The target is peptide methionine sulfoxide reductase MsrA from Betaproteobacteria, an enzyme that repairs oxidized methionine in proteins. The site is a patch of helices and loops where several aromatic side chains lie among acidic and other polar ones. The binder is a nanobody (VHH).

Target sequence: MVETTFLAGGCFWCLEAVFQRVRGVSRVQSGYMGGELAQPSYEKICSGRTGHAEVVCVHFDPAQVSFESLLEIFFAIHDPTTLNRQGHDIGSQYRSAVFAVGSQQLEQAQAFLQRLGQSGHYKDPIVTQLQLVTEAEFTGQAGITSKTFWPAEADHDNYFDRNPYQGYCMAVVRPKVEKAASLFADRLA

Starting nanobody: QVQLVESGGGLVQAGDSLTLSCAASGRTSSIFEMGWFRQHPGKEREFVASIVRRNGVTYYADSVKGRFTISRDDVKNMVYLQMNSLKPEDTAVYYCAAHPISGGGYSGEGNAYWGQGTQVTVSS

Structure prediction before any mutation:
Amino acid sequence: MVETTFLAGGCFWCLEAVFQRVRGVSRVQSGYMGGELAQPSYEKICSGRTGHAEVVCVHFDPAQVSFESLLEIFFAIHDPTTLNRQGHDIGSQYRSAVFAVGSQQLEQAQAFLQRLGQSGHYKDPIVTQLQLVTEAEFTGQAGITSKTFWPAEADHDNYFDRNPYQGYCMAVVRPKVEKAASLFADRLA
Amino acid sequence: QVQLVESGGGLVQAGDSLTLSCAASGRTSSIFEMGWFRQHPGKEREFVASIVRRNGVTYYADSVKGRFTISRDDVKNMVYLQMNSLKPEDTAVYYCAAHPISGGGYSGEGNAYWGQGTQVTVSS
């Protein structure tokens, strides 16, 4: 059975490129979530004033890859200690967040964050936001709210694979893909 | 929809400096990143340097770090490449590139707009 989750950790080109390569992940869709603005455009998101984060919607088979395994990869490829920023990308749209689908994912994410914070790996506190969402909420069936997911413009689809030699992609995206390949080789397709 | 015009190329001696300029016109509001690529004779284009429009962050190929500096003038939609301590291996055609946020200008080479190129020749 396919599960869904939403991960925010900087530019969604990075997250898309990494999670598309994970065995057991069947779809990765870039988009916007967490703000009140309906049908947001990329340009409006870039203002940092919409409340939306750049996210990826990850569809996965839990028999092939666990939610905890996705979190291991997620936290390995971004800095969860920088409030409303990821590296040089400044703004609330680049914040670290997990939109957990259902109470089981929420509990797993909370336990994971607690262990990560106790690990001593980071000099600064983890600032990752954790939000509970339901399918009715993220699809908009329960009305449009800050828990509604908005797909990004189609031009963002597979951006790294289409632009592998663009400077940002080589300097920011590729190192994260390579880090994931180095640390999680047995989990990649 | 985006036109790029390079200038500033030429013949120089090893150790010299040179500044390339790139003027962008057309629908420039959609550009995410501008930069420079170069093509050595008989080889594919390679990345040289880039600057992200929204935050001014710069990236460089390892072969040019410390010698080349990219800068911009957002009001004039200009990007500059200051090339110092030039070497014969820097000889190439230099191309300005603009990568849009949305890919309205799709090509078989990705979603970039390219200039016509300017020749830089560094004699030993």

All structures and binding effects here are computed, with none measured by experiment. Numbering runs sequentially along each chain and follows no antibody scheme. Residues belong to the nanobody unless assigned to the target.

In the starting model, F32 of CDR1 rests against target W13 and Y168, while E33, framework F47 and CDR2 Y59 gather around target G167 and its neighbors. R54, N55 and V57 of CDR2 meet the target loop carrying H88 and D89, and CDR3 reaches target Y42, D155, H156, N163 and Q166. Each mutant is built from and compared with the parent, the best design up to that point.

I101V+G110S ranks higher than the starting design and becomes the parent. In CDR3, the shorter valine keeps its contact with target Y42 but gives up target H156, and S110 only grazes target R162 and N163, as glycine does. N55 also loses its hydrogen bond to target D89. These contacts do not explain the gain, and neither replacement can be credited alone.

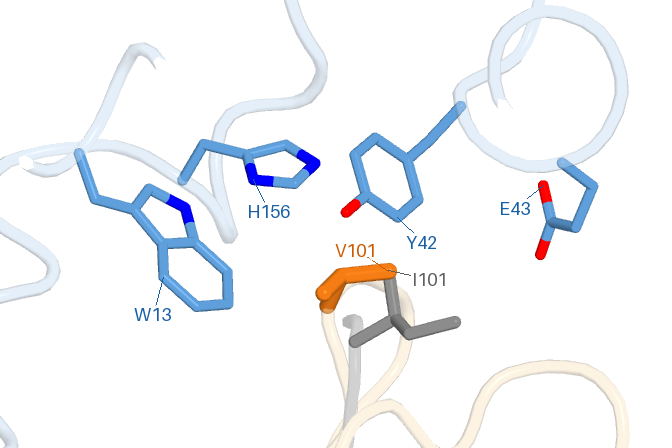
I101V is shown with the old side chain in gray, the new one in orange, and target W13, Y42, E43 and H156 in blue. The close-ups each come from a single predicted structure, whose polar contacts are dashed; the text follows the consensus of the predictions, so the two can differ.

F32N is a far poorer predicted binder, so the parent stays. The CDR1 phenylalanine lies against target W13 and Y168, whereas the mutant cannot be placed reliably on the target. A small polar amide is probably a poor substitute for a ring among aromatic neighbors.

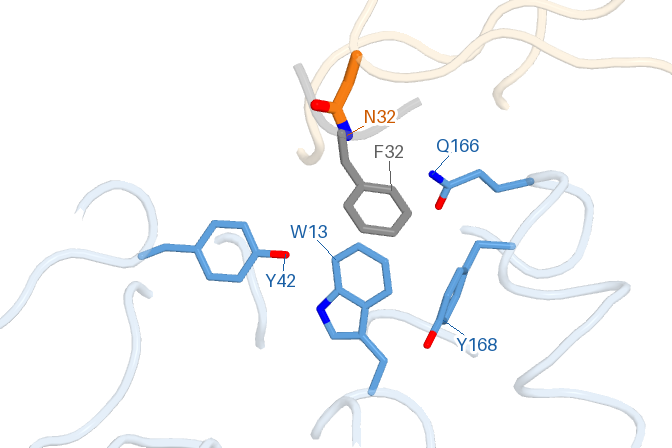
F32N is shown with target W13, Y42, Q166 and Y168.

V52S+S102K is expected to hurt greatly and is dropped. In the parent, V52 of CDR2 brushes target Y168, and S102 of CDR3 just reaches target E43 and D155. The mutant has no dependable binding geometry, even though lysine might seem suited to those acids. Lost nonpolar surface at 52 or added length at 102 could be responsible.

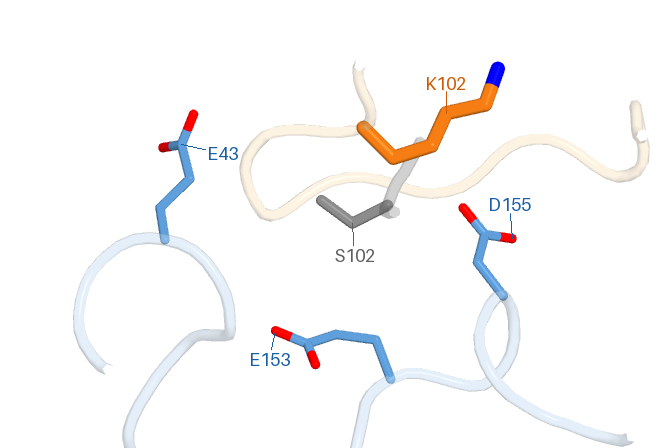
S102K appears beside target E43, E153 and D155.

With N55G+V57I, the design ranks far lower, and the parent is kept. Both CDR2 positions normally engage target H88, with N55 hydrogen bonding to its backbone and V57 leaning against it. The mutant's placement is uncertain. Glycine removes the amide and may loosen the loop, while isoleucine may crowd the histidine.

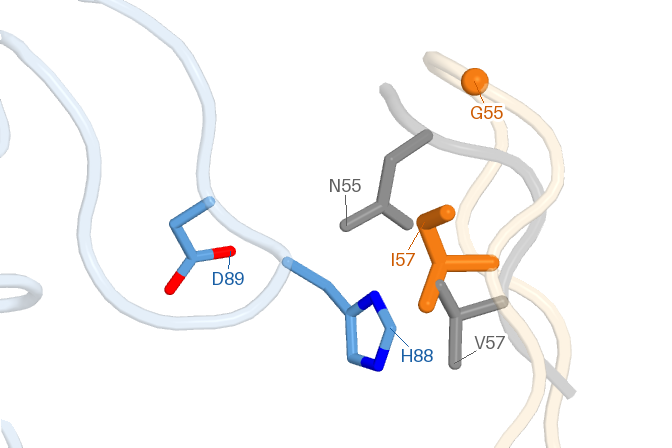
N55G and V57I are drawn with target H88 and D89.

S30T+E33Q ranks far below the parent and is discarded. In CDR1, S30 has no consistent target contact, but E33 hydrogen bonds to target Q166 and the backbone of target Y168. No trustworthy complex emerges for the mutant. Exchanging a carboxylate for a neutral amide could upset those bonds, although E33Q is not tested alone.

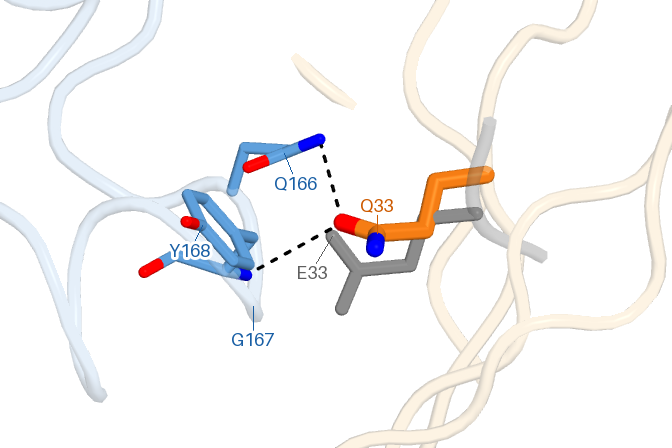
E33Q is shown against target Q166, G167 and Y168.

H99T is expected to hurt severely, so histidine stays. Its ring, in CDR3, sits against target Q166, and with threonine the model finds no convincing arrangement. The short, branched side chain may be unable to fill that space.

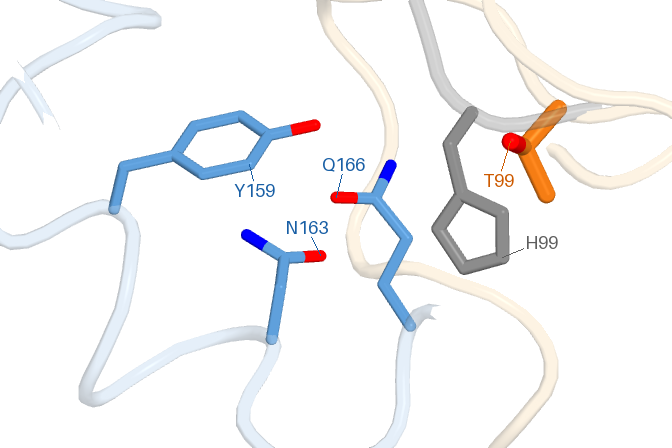
H99T is drawn with target Y159, N163 and Q166.

V57A+V101I gives a much poorer predicted binder and is not kept. Alanine retains only a trace of valine's contact with target H88, while position 101 meets target Y42 either way. The parent's hydrogen bond from the P100 backbone to target Y159 also disappears. Thinner CDR2 packing and a shifted CDR3 may both contribute.

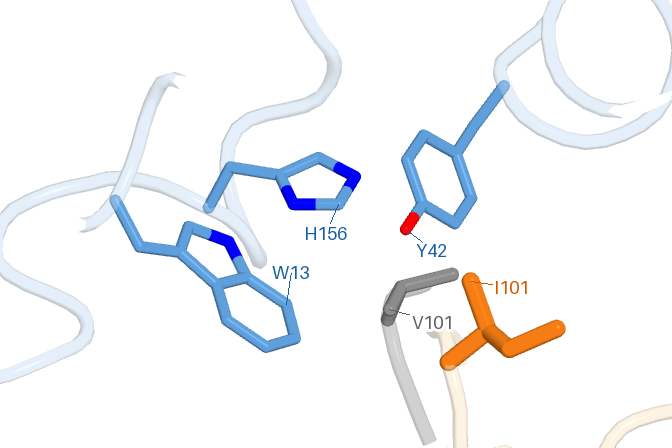
V101I appears with target W13, Y42 and H156.

V52A ranks far lower, leaving the parent unchanged. Valine makes only glancing contact with target Y168, yet trimming it leaves the complex poorly defined. So light a contact hardly explains the loss. Valine may instead brace nearby binder residues, which would also fit the V52S+S102K result.

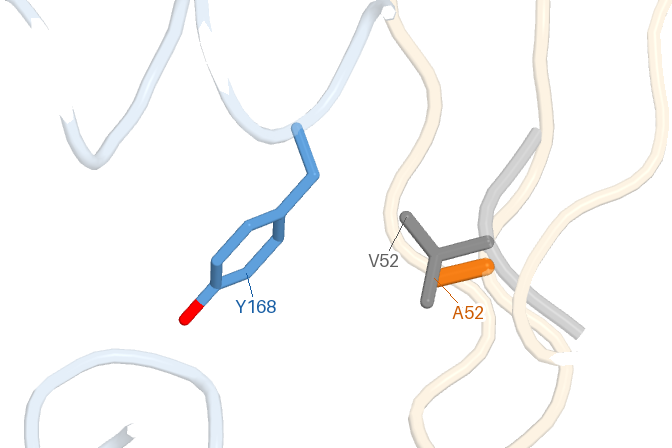
V52A is shown next to target Y168.

R54K+S102H is a poorer predicted binder and is set aside. Lysine preserves arginine's salt bridge to target D89 and hydrogen bond to target Y94, and histidine makes fuller contact with target D155 than serine does. The contacts offer no clear reason for the decline.

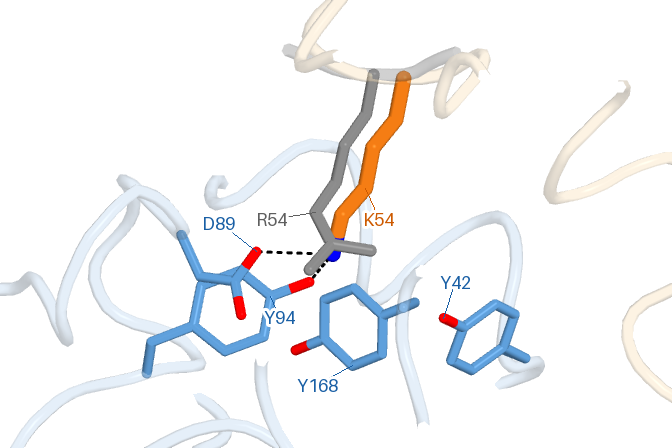
R54K is drawn among target Y42, D89, Y94 and Y168.

Y106T is expected to help, and this mutant becomes the parent. Neither residue at this CDR3 position has a consistent contact with the target. Any benefit is presumably indirect, perhaps through the shape of the loop.

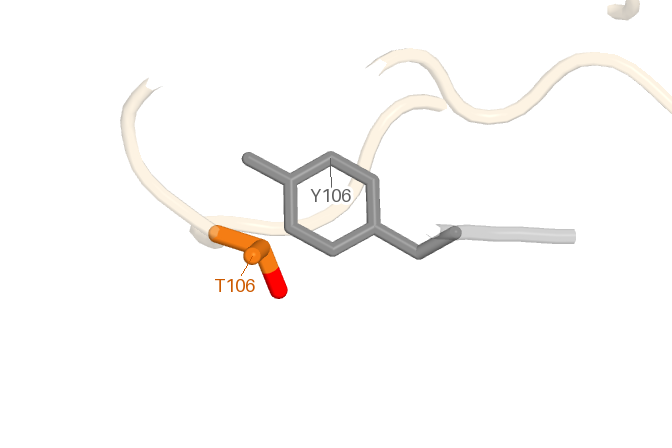
Y106T is shown with the old binder laid onto the new pose and no target residue near enough to draw.

H99F+V101I ranks lower than the new parent and is not adopted. Phenylalanine lies against target Q166 as histidine does, and isoleucine adds target W13 to the contacts that valine now makes with target Y42 and H156. The G103 backbone gains a hydrogen bond to target D155, while S102 stops packing there. Added contacts evidently do not guarantee a better prediction.

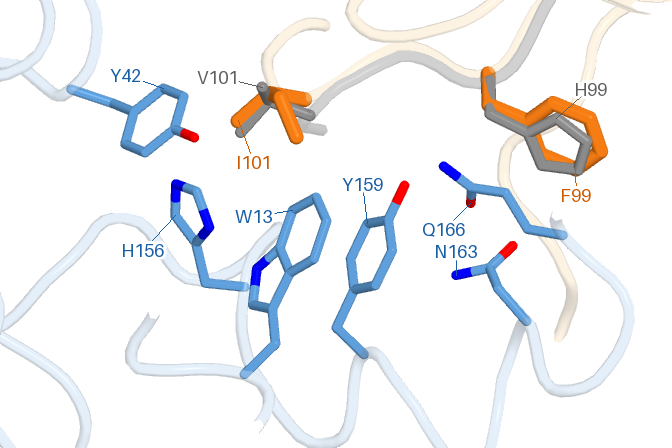
H99F and V101I appear with target W13, Y42, H156, Y159, N163 and Q166.

F32M is expected to hurt badly, so phenylalanine remains. Methionine is hydrophobic, but with it in place of the ring that meets target W13 and Y168, the nanobody has no reliable placement. Together with F32N, this suggests that the spot needs a flat aromatic shape.

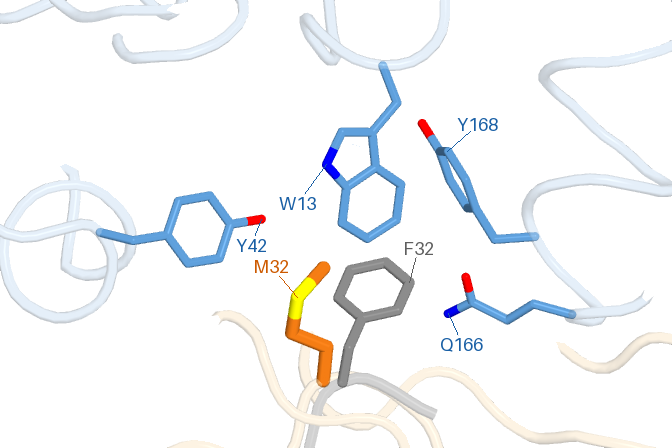
F32M is shown beside target W13, Y42, Q166 and Y168.

H99N makes a far poorer predicted binder and is dropped. The ring contact with target Q166 gives way to an uncertain complex. Asparagine can mimic some of histidine's hydrogen bonding, so ring bulk seems to matter more here than polarity, in keeping with H99T.

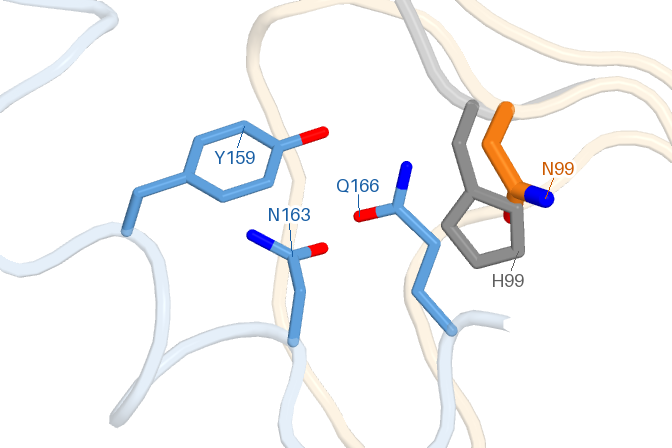
H99N is drawn near target Y159, N163 and Q166.

H99F+P100V ranks far higher and takes over as the parent. F99 maintains the contact with target Q166, while V100 loses proline's backbone hydrogen bond to target Y159 and only skims target D155. Next door, V101 gains packing against target W13 and Y159, and S102 trades its packing on target D155 for a backbone hydrogen bond. Removing proline may let CDR3 settle more closely into the site. Since H99F also appears in a lower-ranking pair and P100V is never tested alone, the credit belongs to the combination.

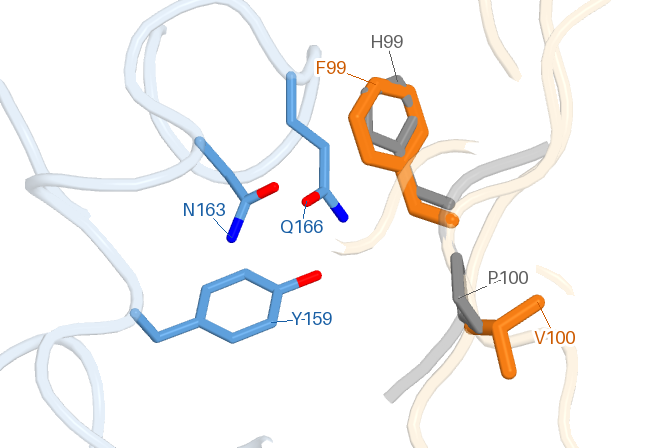
H99F and P100V are shown with target Y159, N163 and Q166.

E33W+V101L is a much poorer predicted binder, and the parent stands. There, E33 hydrogen bonds and packs along target Q166 to Y168, and V101 nestles among target W13, Y42, H156 and Y159. The mutant cannot be positioned with confidence. Tryptophan removes the carboxylate, and either larger side chain may overfill its space.

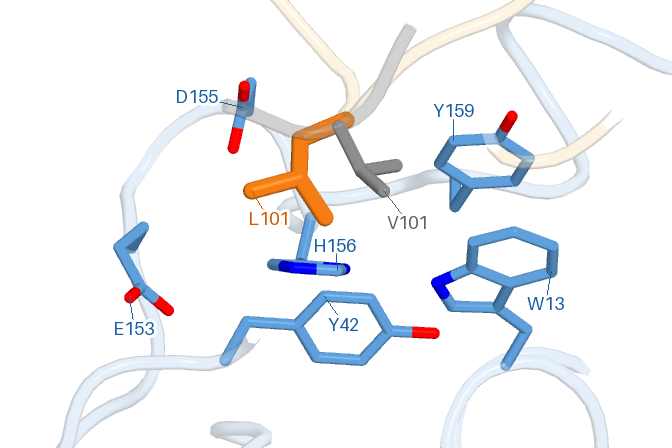
V101L is shown with the mutant laid onto the earlier design's pose, among target W13, Y42, E153, D155, H156 and Y159.

R54N+A112N is expected to hurt and is not carried forward. The shorter, neutral N54 loses the salt bridge to target D89 and the hydrogen bond to target Y94. In CDR3, N112 turns alanine's faint contact with target N163 into a hydrogen bond, but N111 loses a hydrogen bond and packing with that same residue. This exchange probably does little to offset the losses at 54.

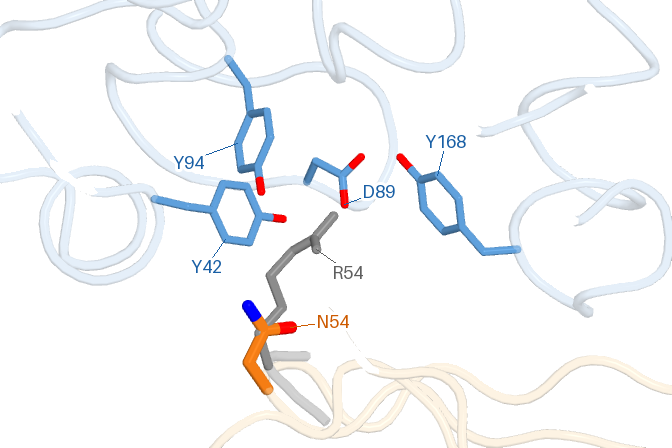
R54N is drawn with target Y42, D89, Y94 and Y168.

The best design overall carries H99F+P100V+I101V+Y106T+G110S, all in CDR3. It ranks far higher than the start, and its interface is predicted with confidence.

Final nanobody: QVQLVESGGGLVQAGDSLTLSCAASGRTSSIFEMGWFRQHPGKEREFVASIVRRNGVTYYADSVKGRFTISRDDVKNMVYLQMNSLKPEDTAVYYCAAFVVSGGGTSGESNAYWGQGTQVTVSS

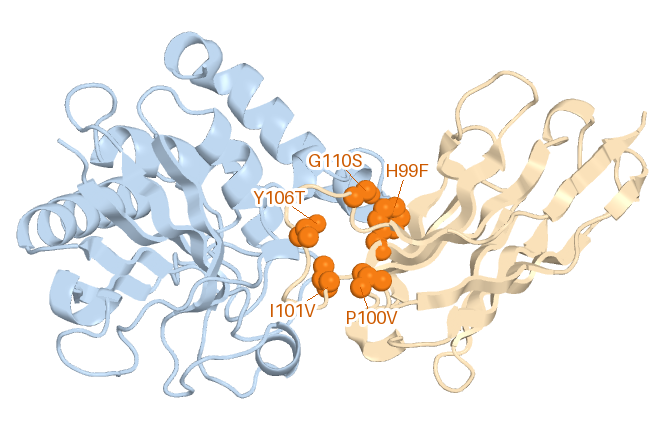
The whole final complex is shown with the target in pale blue, the binder in pale orange, and side chains that differ from the start as orange spheres.

Against this target, the predictions favor an aromatic ring at binder position 32 for target W13 and Y168, glutamate at 33 for target Q166 and the Y168 backbone, and a ring at 99 against target Q166. In CDR2 they favor valine at 52, arginine at 54 for target D89 and Y94, and N55 with V57 at target H88. F37, F47 and Y59 add aromatic packing along the target stretch from Y165 to A171. The preferred CDR3 pairs F99 with V100, seats a compact valine at 101 among the target's aromatic rings, and offers hydrogen bonds from residues 102, 103 and 109 to 111 to the patch formed by target D155, R162 and N163.

The predictions disfavor removing the ring at 32 or 99 and shrinking V52. They also argue against replacing E33, R54, N55 or V57, or enlarging V101 or S102, although that evidence comes only from paired replacements.